# Mutating a nanobody against a BolA family transcriptional regulator

Target, a BolA family transcriptional regulator from Pseudomonadota: MTTGITAEALRARLAELLAPSQLEVIDESAAHAGHAGAAPGGGTHFRVRIASPRFAGLSPVARHRLVYDSLRDFLERGLHALAIETL

Starting nanobody (VHH): QVQLQESGGGLVQAGGSLRLSCAASGNTFGIDYMGWYRQAPGKEREFVAGIMGSSTDYADSVKGRFTISRDNAKNTVYLQMNSLKPEDTAVYYCAARKKYEAKFYWGQGTQVTVSS

Here is the predicted structure of the unmutated complex.
């Protein structure tokens, strides 16, 4: 089952909401293609590496919350795995 | 799968205190985030407090009054609620997320009612 979610969509959302100074969104779905959750054409497993001026003054847990709250609707649409690395 | 069970809710007078607990069971390996959320009647569920490792975060409305803590050996998170106000009345939900999974696991909720 495809989610319709792409690295480009995630990158655009994070760029819009968090104005990152560094941003990398990696689609890792092909590395997990043998899993029951894997879908043709990707869209299930992503890694986000991000630095943002919005992180200033925030604890590590608050930084992670800010990132996944920015992506909440993607999570509800069936994004399976999300690794978040705040830089 | 992960099951979350909240306890410790109840009726309390304004200015009082309650301590909520949430125990995680089932396949709990990899849980790194646990948190408390609340929903008052007619309102959206809102963030209250979160913990990941030794890092904590709080909604502005509860800072200084609520404290989140965690017993990693028991996979249990606590919310100490002091100086309770009527606006704290809500169903309180425990949430958990495994490192690298996108989805949240949710408890069934526990009612907290603060009377004036």
């Amino acid at each position: 089952m495809t989610t319709g979610i792409t690295a480009e969509a995630l990158r655009a959302r994070l760029a819009e909401l968090l104005a990152p100074s560094q941003l990398e969104v990696i689609d890792e779905s092909a590395a997990h293609a043998g899993h029951a959750g894997a879908a043709p054409g990707g869209g299930t497993h992503f890694r986000v590496r991000i630095a943002s001026p919005r992180f200033a003054g925030l604890s590590p847990v608050a930084r992670h919350r800010l990132v996944y709250d920015s992506l909440r609707d993607f999570l509800e649409r069936g994004l399976h795995a999300l690794a978040i690395e705040t830089l | 799968q992960v099951q979350l069970q909240e306890s410790g809710g109840g009726l309390v007078q304004a200015g009082g205190s309650l301590r909520l607990s949430c125990a995680a069971s089932g396949n709990t390996f990899g849980i790194d985030y646990m948190g408390w959320y609340r929903q008052a009647p007619g309102k959206e569920r809102e963030f209250v407090a979160g913990i990941m490792g030794s890092s904590t975060d709080y909604a502005d409305s509860v800072k200084g009054r609520f404290t989140i803590s965690r017993d990693n050996a028991k996979n249990t998170v606590y919310l100490q609620m002091n100086s309770l106000k009527p606006e704290d009345t809500a169903v309180y939900y425990c949430a958990a997320r495994k490192k690298y999974e996108a989805k949240f696991y949710w408890g069934q909720g526990t009612q907290v009612t603060v009377s004036s």

Residues are numbered sequentially along each chain, not by an antibody scheme. The site on the target combined helical residues (P60, V61, A62, H64, R65, Y68, L75), a strand (A81 to A83) and loop residues (S59, L79, H80).

The starting binder's Y33 in CDR1, F47 in the framework, and M52, S55, T56 and D57 in CDR2 gathered around the target's S59 to R65. In CDR3, R97, Y100 and A102 engaged the target's L79 to A83, and F104 rested against its Y68.

All structures and outcomes here were predicted by a model, and none was measured. Each variant was built from, and compared with, the best design so far, called the reference.

## 1. I51M, E101M and F104N

With I51M, E101M and F104N, the binder was predicted to bind better. In CDR3, E101 had only grazed the target's H80, A81 and L82, whereas the uncharged M101 settled against H80. The smaller N104 gave up most of the contact with the target's Y68, and position 51 in CDR2 stayed marginal to its V61. The binder's Y33 lost contact with the target's R65. No single mutation could be credited, and all three entered the reference.

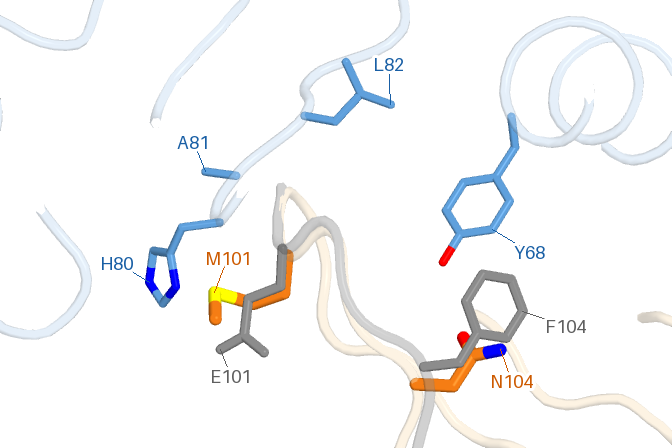
E101M and F104N, with old side chains in gray, new ones in orange and the target's Y68, H80, A81 and L82 in blue. In every panel, a dashed line is a polar contact in that particular model; only those that persist from model to model count as bonds in the text.

## 2. K103L

Per the model, binding after K103L fell far below the reference. This CDR3 lysine had only brushed the target's Y68, yet with leucine the binder could not be placed reliably. So slight a contact did not explain the loss.

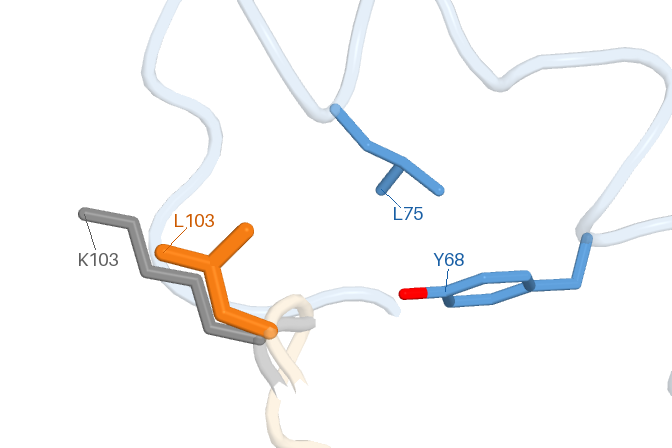
K103L beside the target's Y68 and L75.

## 3. M51T, R97F and Y100R

Given M51T, R97F and Y100R, the model expected roughly unaltered binding. The pose, however, changed. In the reference, R97 lay against the target's Y68, whereas F97 met its P53 and R54. Neither T51 nor R100 held a steady contact, so the backbone bond from position 100 to the target's L82 was gone. The tie therefore said little about these residues in the original pose, and the reference was kept.

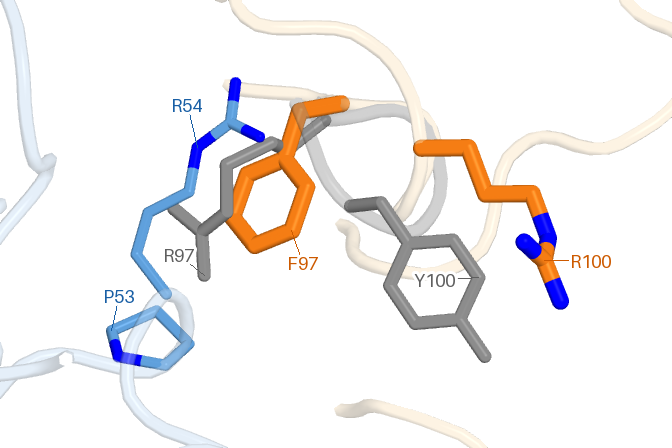
R97F and Y100R with the target's P53 and R54, the old binder laid onto the new pose.

## 4. Y100G

For Y100G, the predicted verdict was an improved binder. The CDR3 tyrosine had leaned on the target's A83 while hydrogen bonding, backbone to backbone, with its L82. Glycine lost the first contact and kept the second. The ring was apparently dispensable, and glycine's flexibility may have eased the fit against the strand. This variant became the reference.

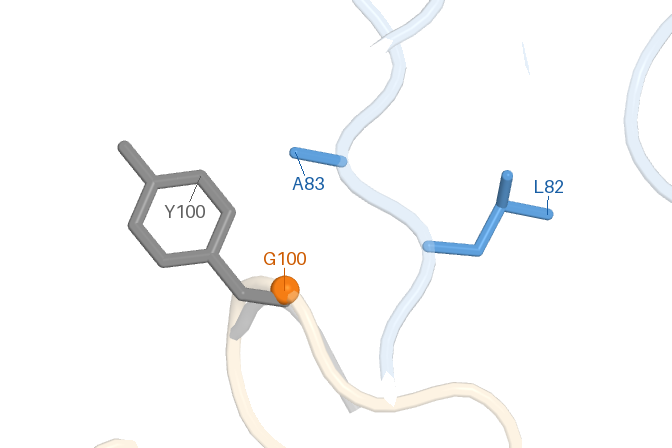
Y100G beside the target's L82 and A83.

## 5. R97L

The R97L variant was predicted to bind far more weakly than the reference. Arginine in CDR3 had lain against the target's Y68, and leucine left the model without a dependable pose. Arginine's long reach and flat, charged tip can suit an aromatic ring, and a short, branched side chain plausibly could not substitute.

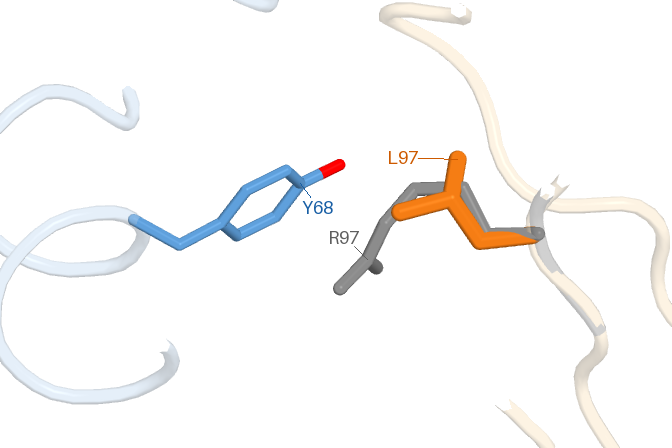
R97L near the target's Y68, the variant laid onto the earlier design's pose.

## 6. F29S

If F29S was made, the binder was expected to bind about equally well. Neither residue at this CDR1 position touched the target consistently, which probably explained the indifference to so large a chemical change. The reference retained F29.

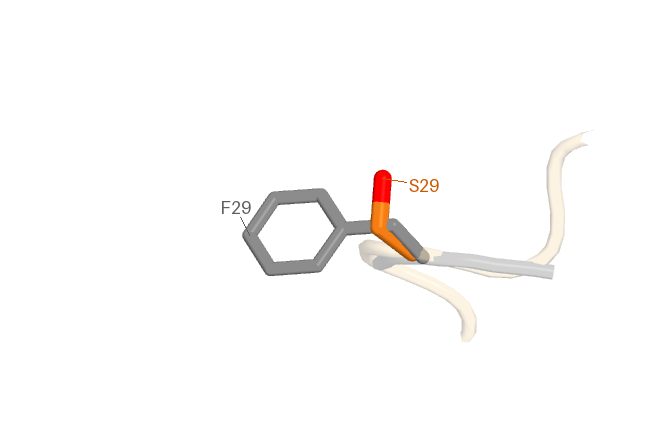
F29S, with no target residue close enough to be drawn.

## 7. S55R, Y58L and G100E

After S55R, Y58L and G100E, modelled binding dropped sharply, and the pose became uncertain. In CDR2, S55 had hydrogen bonded to the target's S59 and the backbone of V61 while nestling against P60 and V61. Y58 had only skimmed the target's R65, and G100 had paired with its L82. Crowding by arginine was a plausible cause, but the three effects could not be separated.

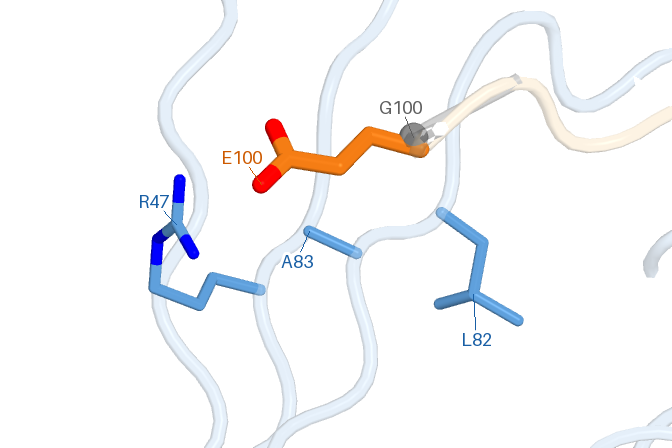
G100E with the target's R47, L82 and A83.

## 8. T56N

Given T56N, the model expected diminished binding. Asparagine preserved this CDR2 position's backbone hydrogen bond to the target's S59, but the neighboring D57 lost a contact with the target's V61. The β-branched threonine may have helped shape the loop, although the contacts alone did not settle this.

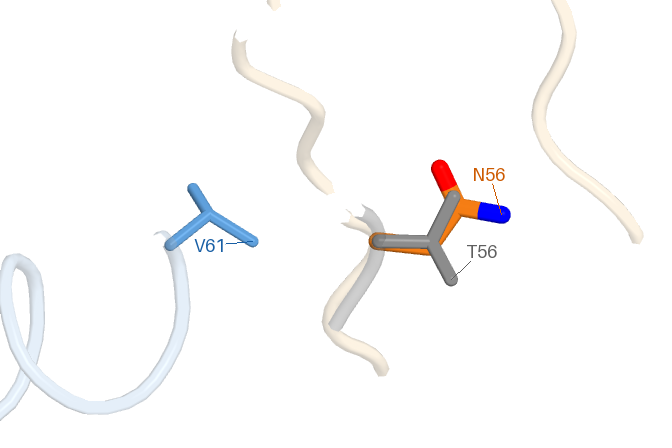
T56N near the target's V61.

## 9. S55M

The computed verdict on S55M was a severely impaired binder. No credible pose emerged. Serine had fitted closely against the target's S59, P60 and V61, and methionine both removed its hydroxyl and demanded more room. This isolated change suggested that the start of the target's helix called for a small hydrogen-bonding partner.

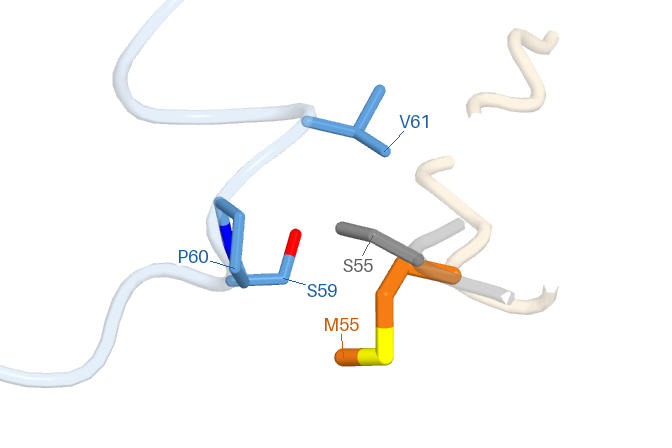
S55M against the target's S59, P60 and V61.

## 10. G50A

The G50A variant was a stronger predicted binder than the reference. Glycine in CDR2 had lightly touched the target's V61, and alanine lightly touched R65 as well. The binder's Y33 regained its contact with R65, while D57 lost its contact with V61. The added methyl may have filled a small gap or steadied the backbone. A50 was carried forward.

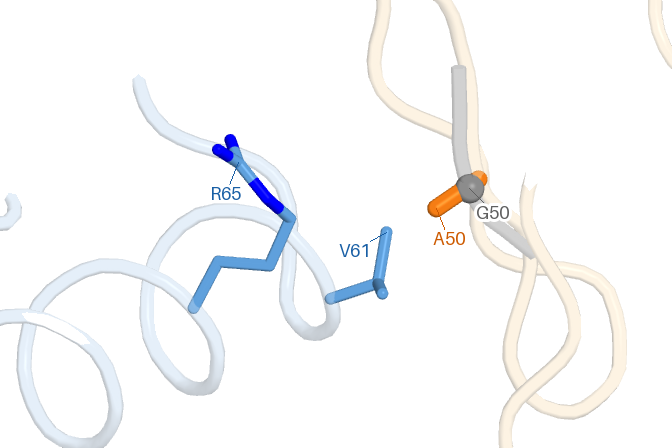
G50A near the target's V61 and R65.

## 11. Y33P

With Y33P, the binder was predicted to bind far worse. The CDR1 tyrosine had covered the target's V61 and R65, whereas proline made no lasting contact. The binder's M52 gained a contact with the target's P60, but S55 lost its hydrogen bond to S59. Removing the broad ring, or constraining the backbone, seemed to disturb CDR2 as well.

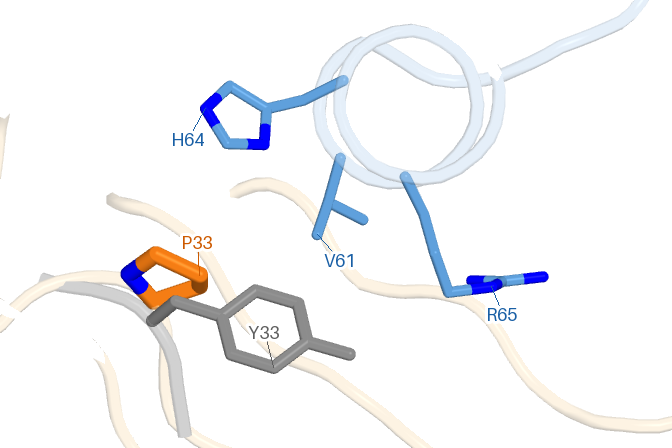
Y33P with the target's V61, H64 and R65.

## 12. Y33W, M52Y and M101Q

Per the model, Y33W, M52Y and M101Q together sent binding steeply downward. The complex could not be modelled with confidence. Y33 and M52 had shared the target's V61, with M52 also reaching H64, so enlarging both may have overfilled that space. Glutamine also replaced the methionine that had met the target's H80, leaving the cause unresolved.

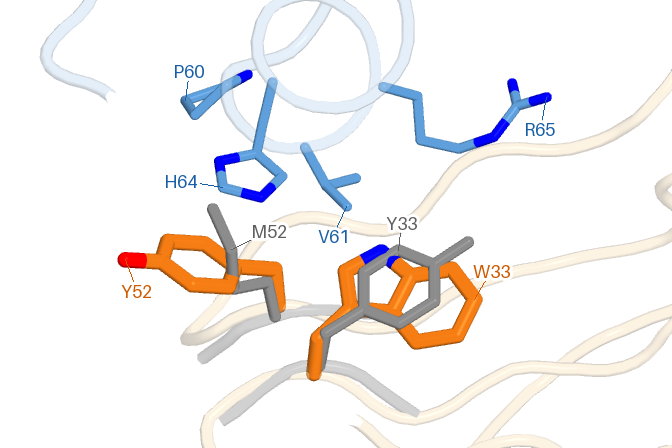
M52Y and Y33W with the target's P60, V61, H64 and R65, the variant laid onto the earlier design's pose.

## 13. Y33K, R97Y and A102W

Given Y33K, R97Y and A102W, expected binding was greatly diminished, with no trustworthy pose. Lysine put a positive charge where Y33 had met the target's R65, and tyrosine replaced the arginine beside its Y68. Tryptophan added bulk where A102 had tucked against the target's L79 and H80, its backbone bonded to Y68 and H80. Any of these could have contributed.

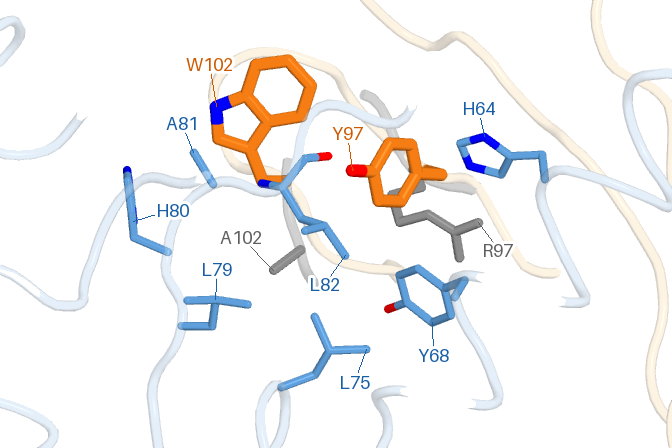
A102W and R97Y with target residues including Y68, L79 and H80, the variant laid onto the earlier design's pose.

## 14. S55T, D57M and G100R

For S55T, D57M and G100R, the predicted verdict was a much poorer binder. Its placement was unresolved. Threonine kept a hydroxyl but added a methyl near the target's S59 to V61, methionine removed the charge that D57 had paired with its R65, and arginine replaced the glycine bonded to its L82. Their individual costs remained unknown.

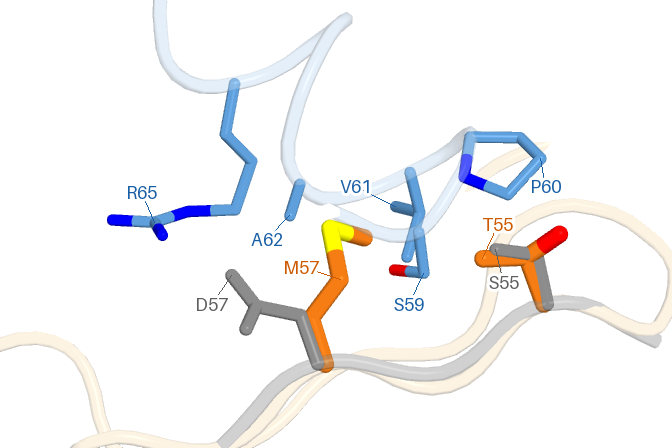
S55T and D57M with the target's S59 to A62 and R65, the variant laid onto the earlier design's pose.

## 15. D57L

The D57L variant was computed to be far weaker than the reference. This CDR2 aspartate had touched the target's A62 and formed a salt bridge with its R65. Leucine is similar in shape but uncharged, and it yielded no convincing pose. The charge pair therefore appeared important, consistent with the earlier variant containing D57M.

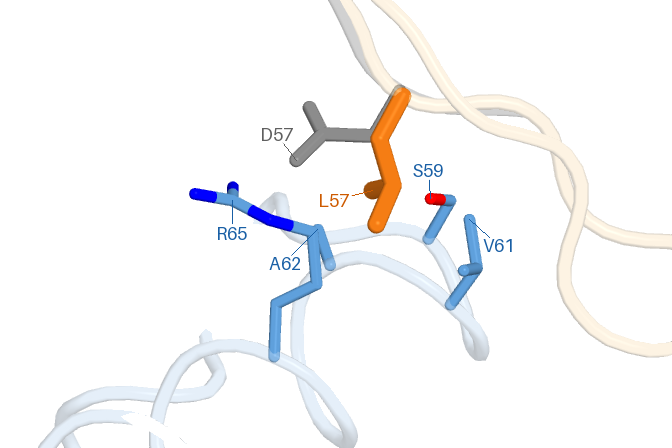
D57L with the target's S59, V61, A62 and R65, the variant laid onto the earlier design's pose.

## 16. A50P, M52E and R97K

If A50P, M52E and R97K were made, the binder was expected to bind far worse. The model found no reliable arrangement. Proline constrained the backbone near the target's V61 and R65, glutamate brought charge to the methionine's place against V61 and H64, and lysine lacked arginine's flat tip beside Y68. None was tested alone.

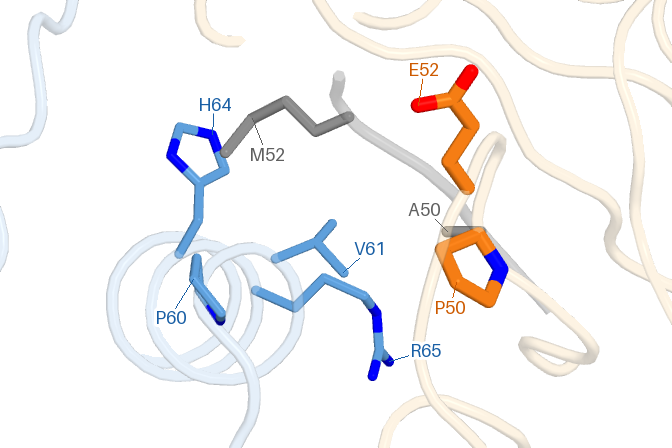
M52E and A50P with the target's P60, V61, H64 and R65, the variant laid onto the earlier design's pose.

## 17. Y33T, S55K and M101V

After Y33T, S55K and M101V, modelled binding declined steeply, and the pose was again in doubt. The mutations shortened the side chains that had met the target's V61, R65 and H80, and put a long lysine in serine's snug position. The result matched the other S55 replacements without isolating a cause.

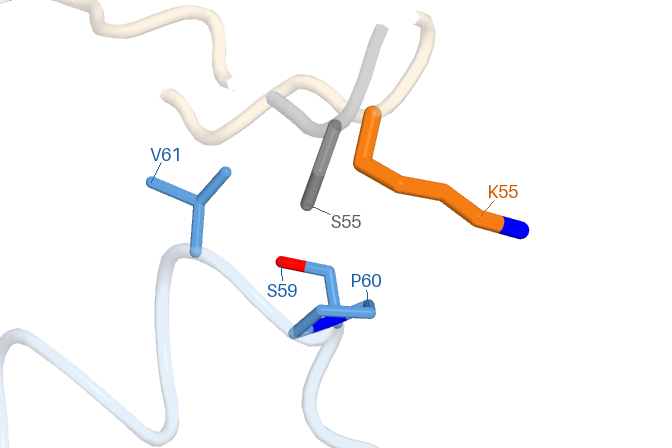
S55K beside the target's S59, P60 and V61.

## 18. A102F

Given A102F, the model expected weaker binding. Phenylalanine kept this CDR3 position's backbone bonds to the target's Y68 and H80. It no longer rested against H80, but touched Y68, L71, R72, F74, L75, L79 and L82. This wider, largely hydrophobic contact did not account for the decline, though fitting the ring may have introduced strain.

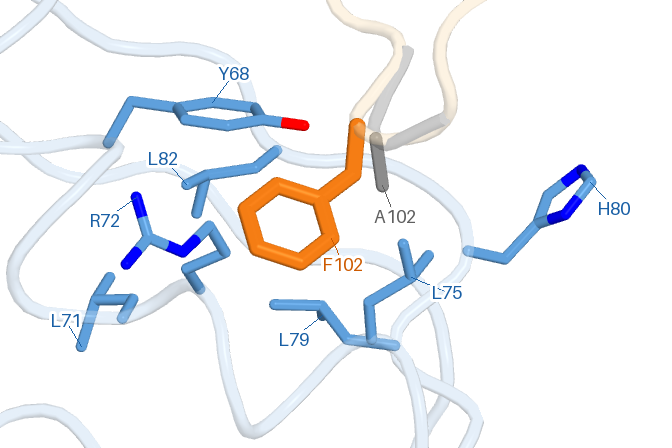
A102F among the target's Y68, L71, R72, L75, L79, H80 and L82.

## The final design and what the target wants

The best design was variant 10, carrying G50A, I51M, Y100G, E101M and F104N. It was predicted to bind far better than the starting nanobody, and its interface was modelled with confidence.

Final sequence: QVQLQESGGGLVQAGGSLRLSCAASGNTFGIDYMGWYRQAPGKEREFVAAMMGSSTDYADSVKGRFTISRDNAKNTVYLQMNSLKPEDTAVYYCAARKKGMAKNYWGQGTQVTVSS

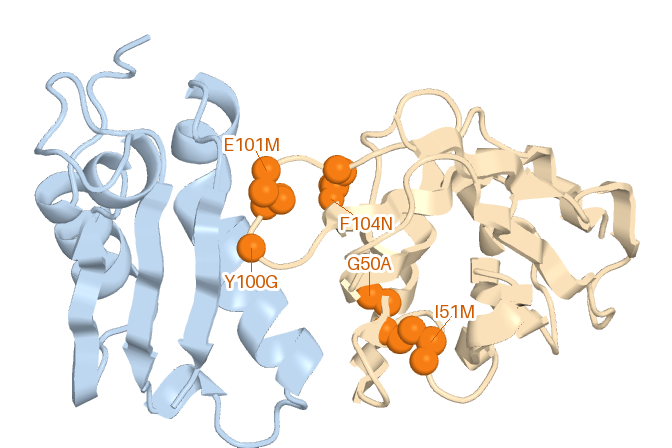
The final complex, with the target in pale blue, the binder in pale orange and side chains that differ from the start as orange spheres.

Around the target's S59 to R65, the predictions favored a small hydroxyl at binder position 55, an acidic partner for R65 at 57, threonine at 56 and alanine at 50. The binder's Y33, F47 and M52 supplied aromatic and hydrophobic cover, although only Y33 was tested alone.

Along the target's H80 to L82, they favored backbone pairing through small residues, the binder's G100 and A102. M101 lay against H80, though its individual benefit was unproven. Near the target's Y68, they favored keeping R97 and, for less evident reasons, K103.

The predictions argued against proline at binder position 33, bulk at 55 or 102, and leucine in place of the charged residues at 57, 97 or 103. Touching more of the target did not by itself improve predicted binding.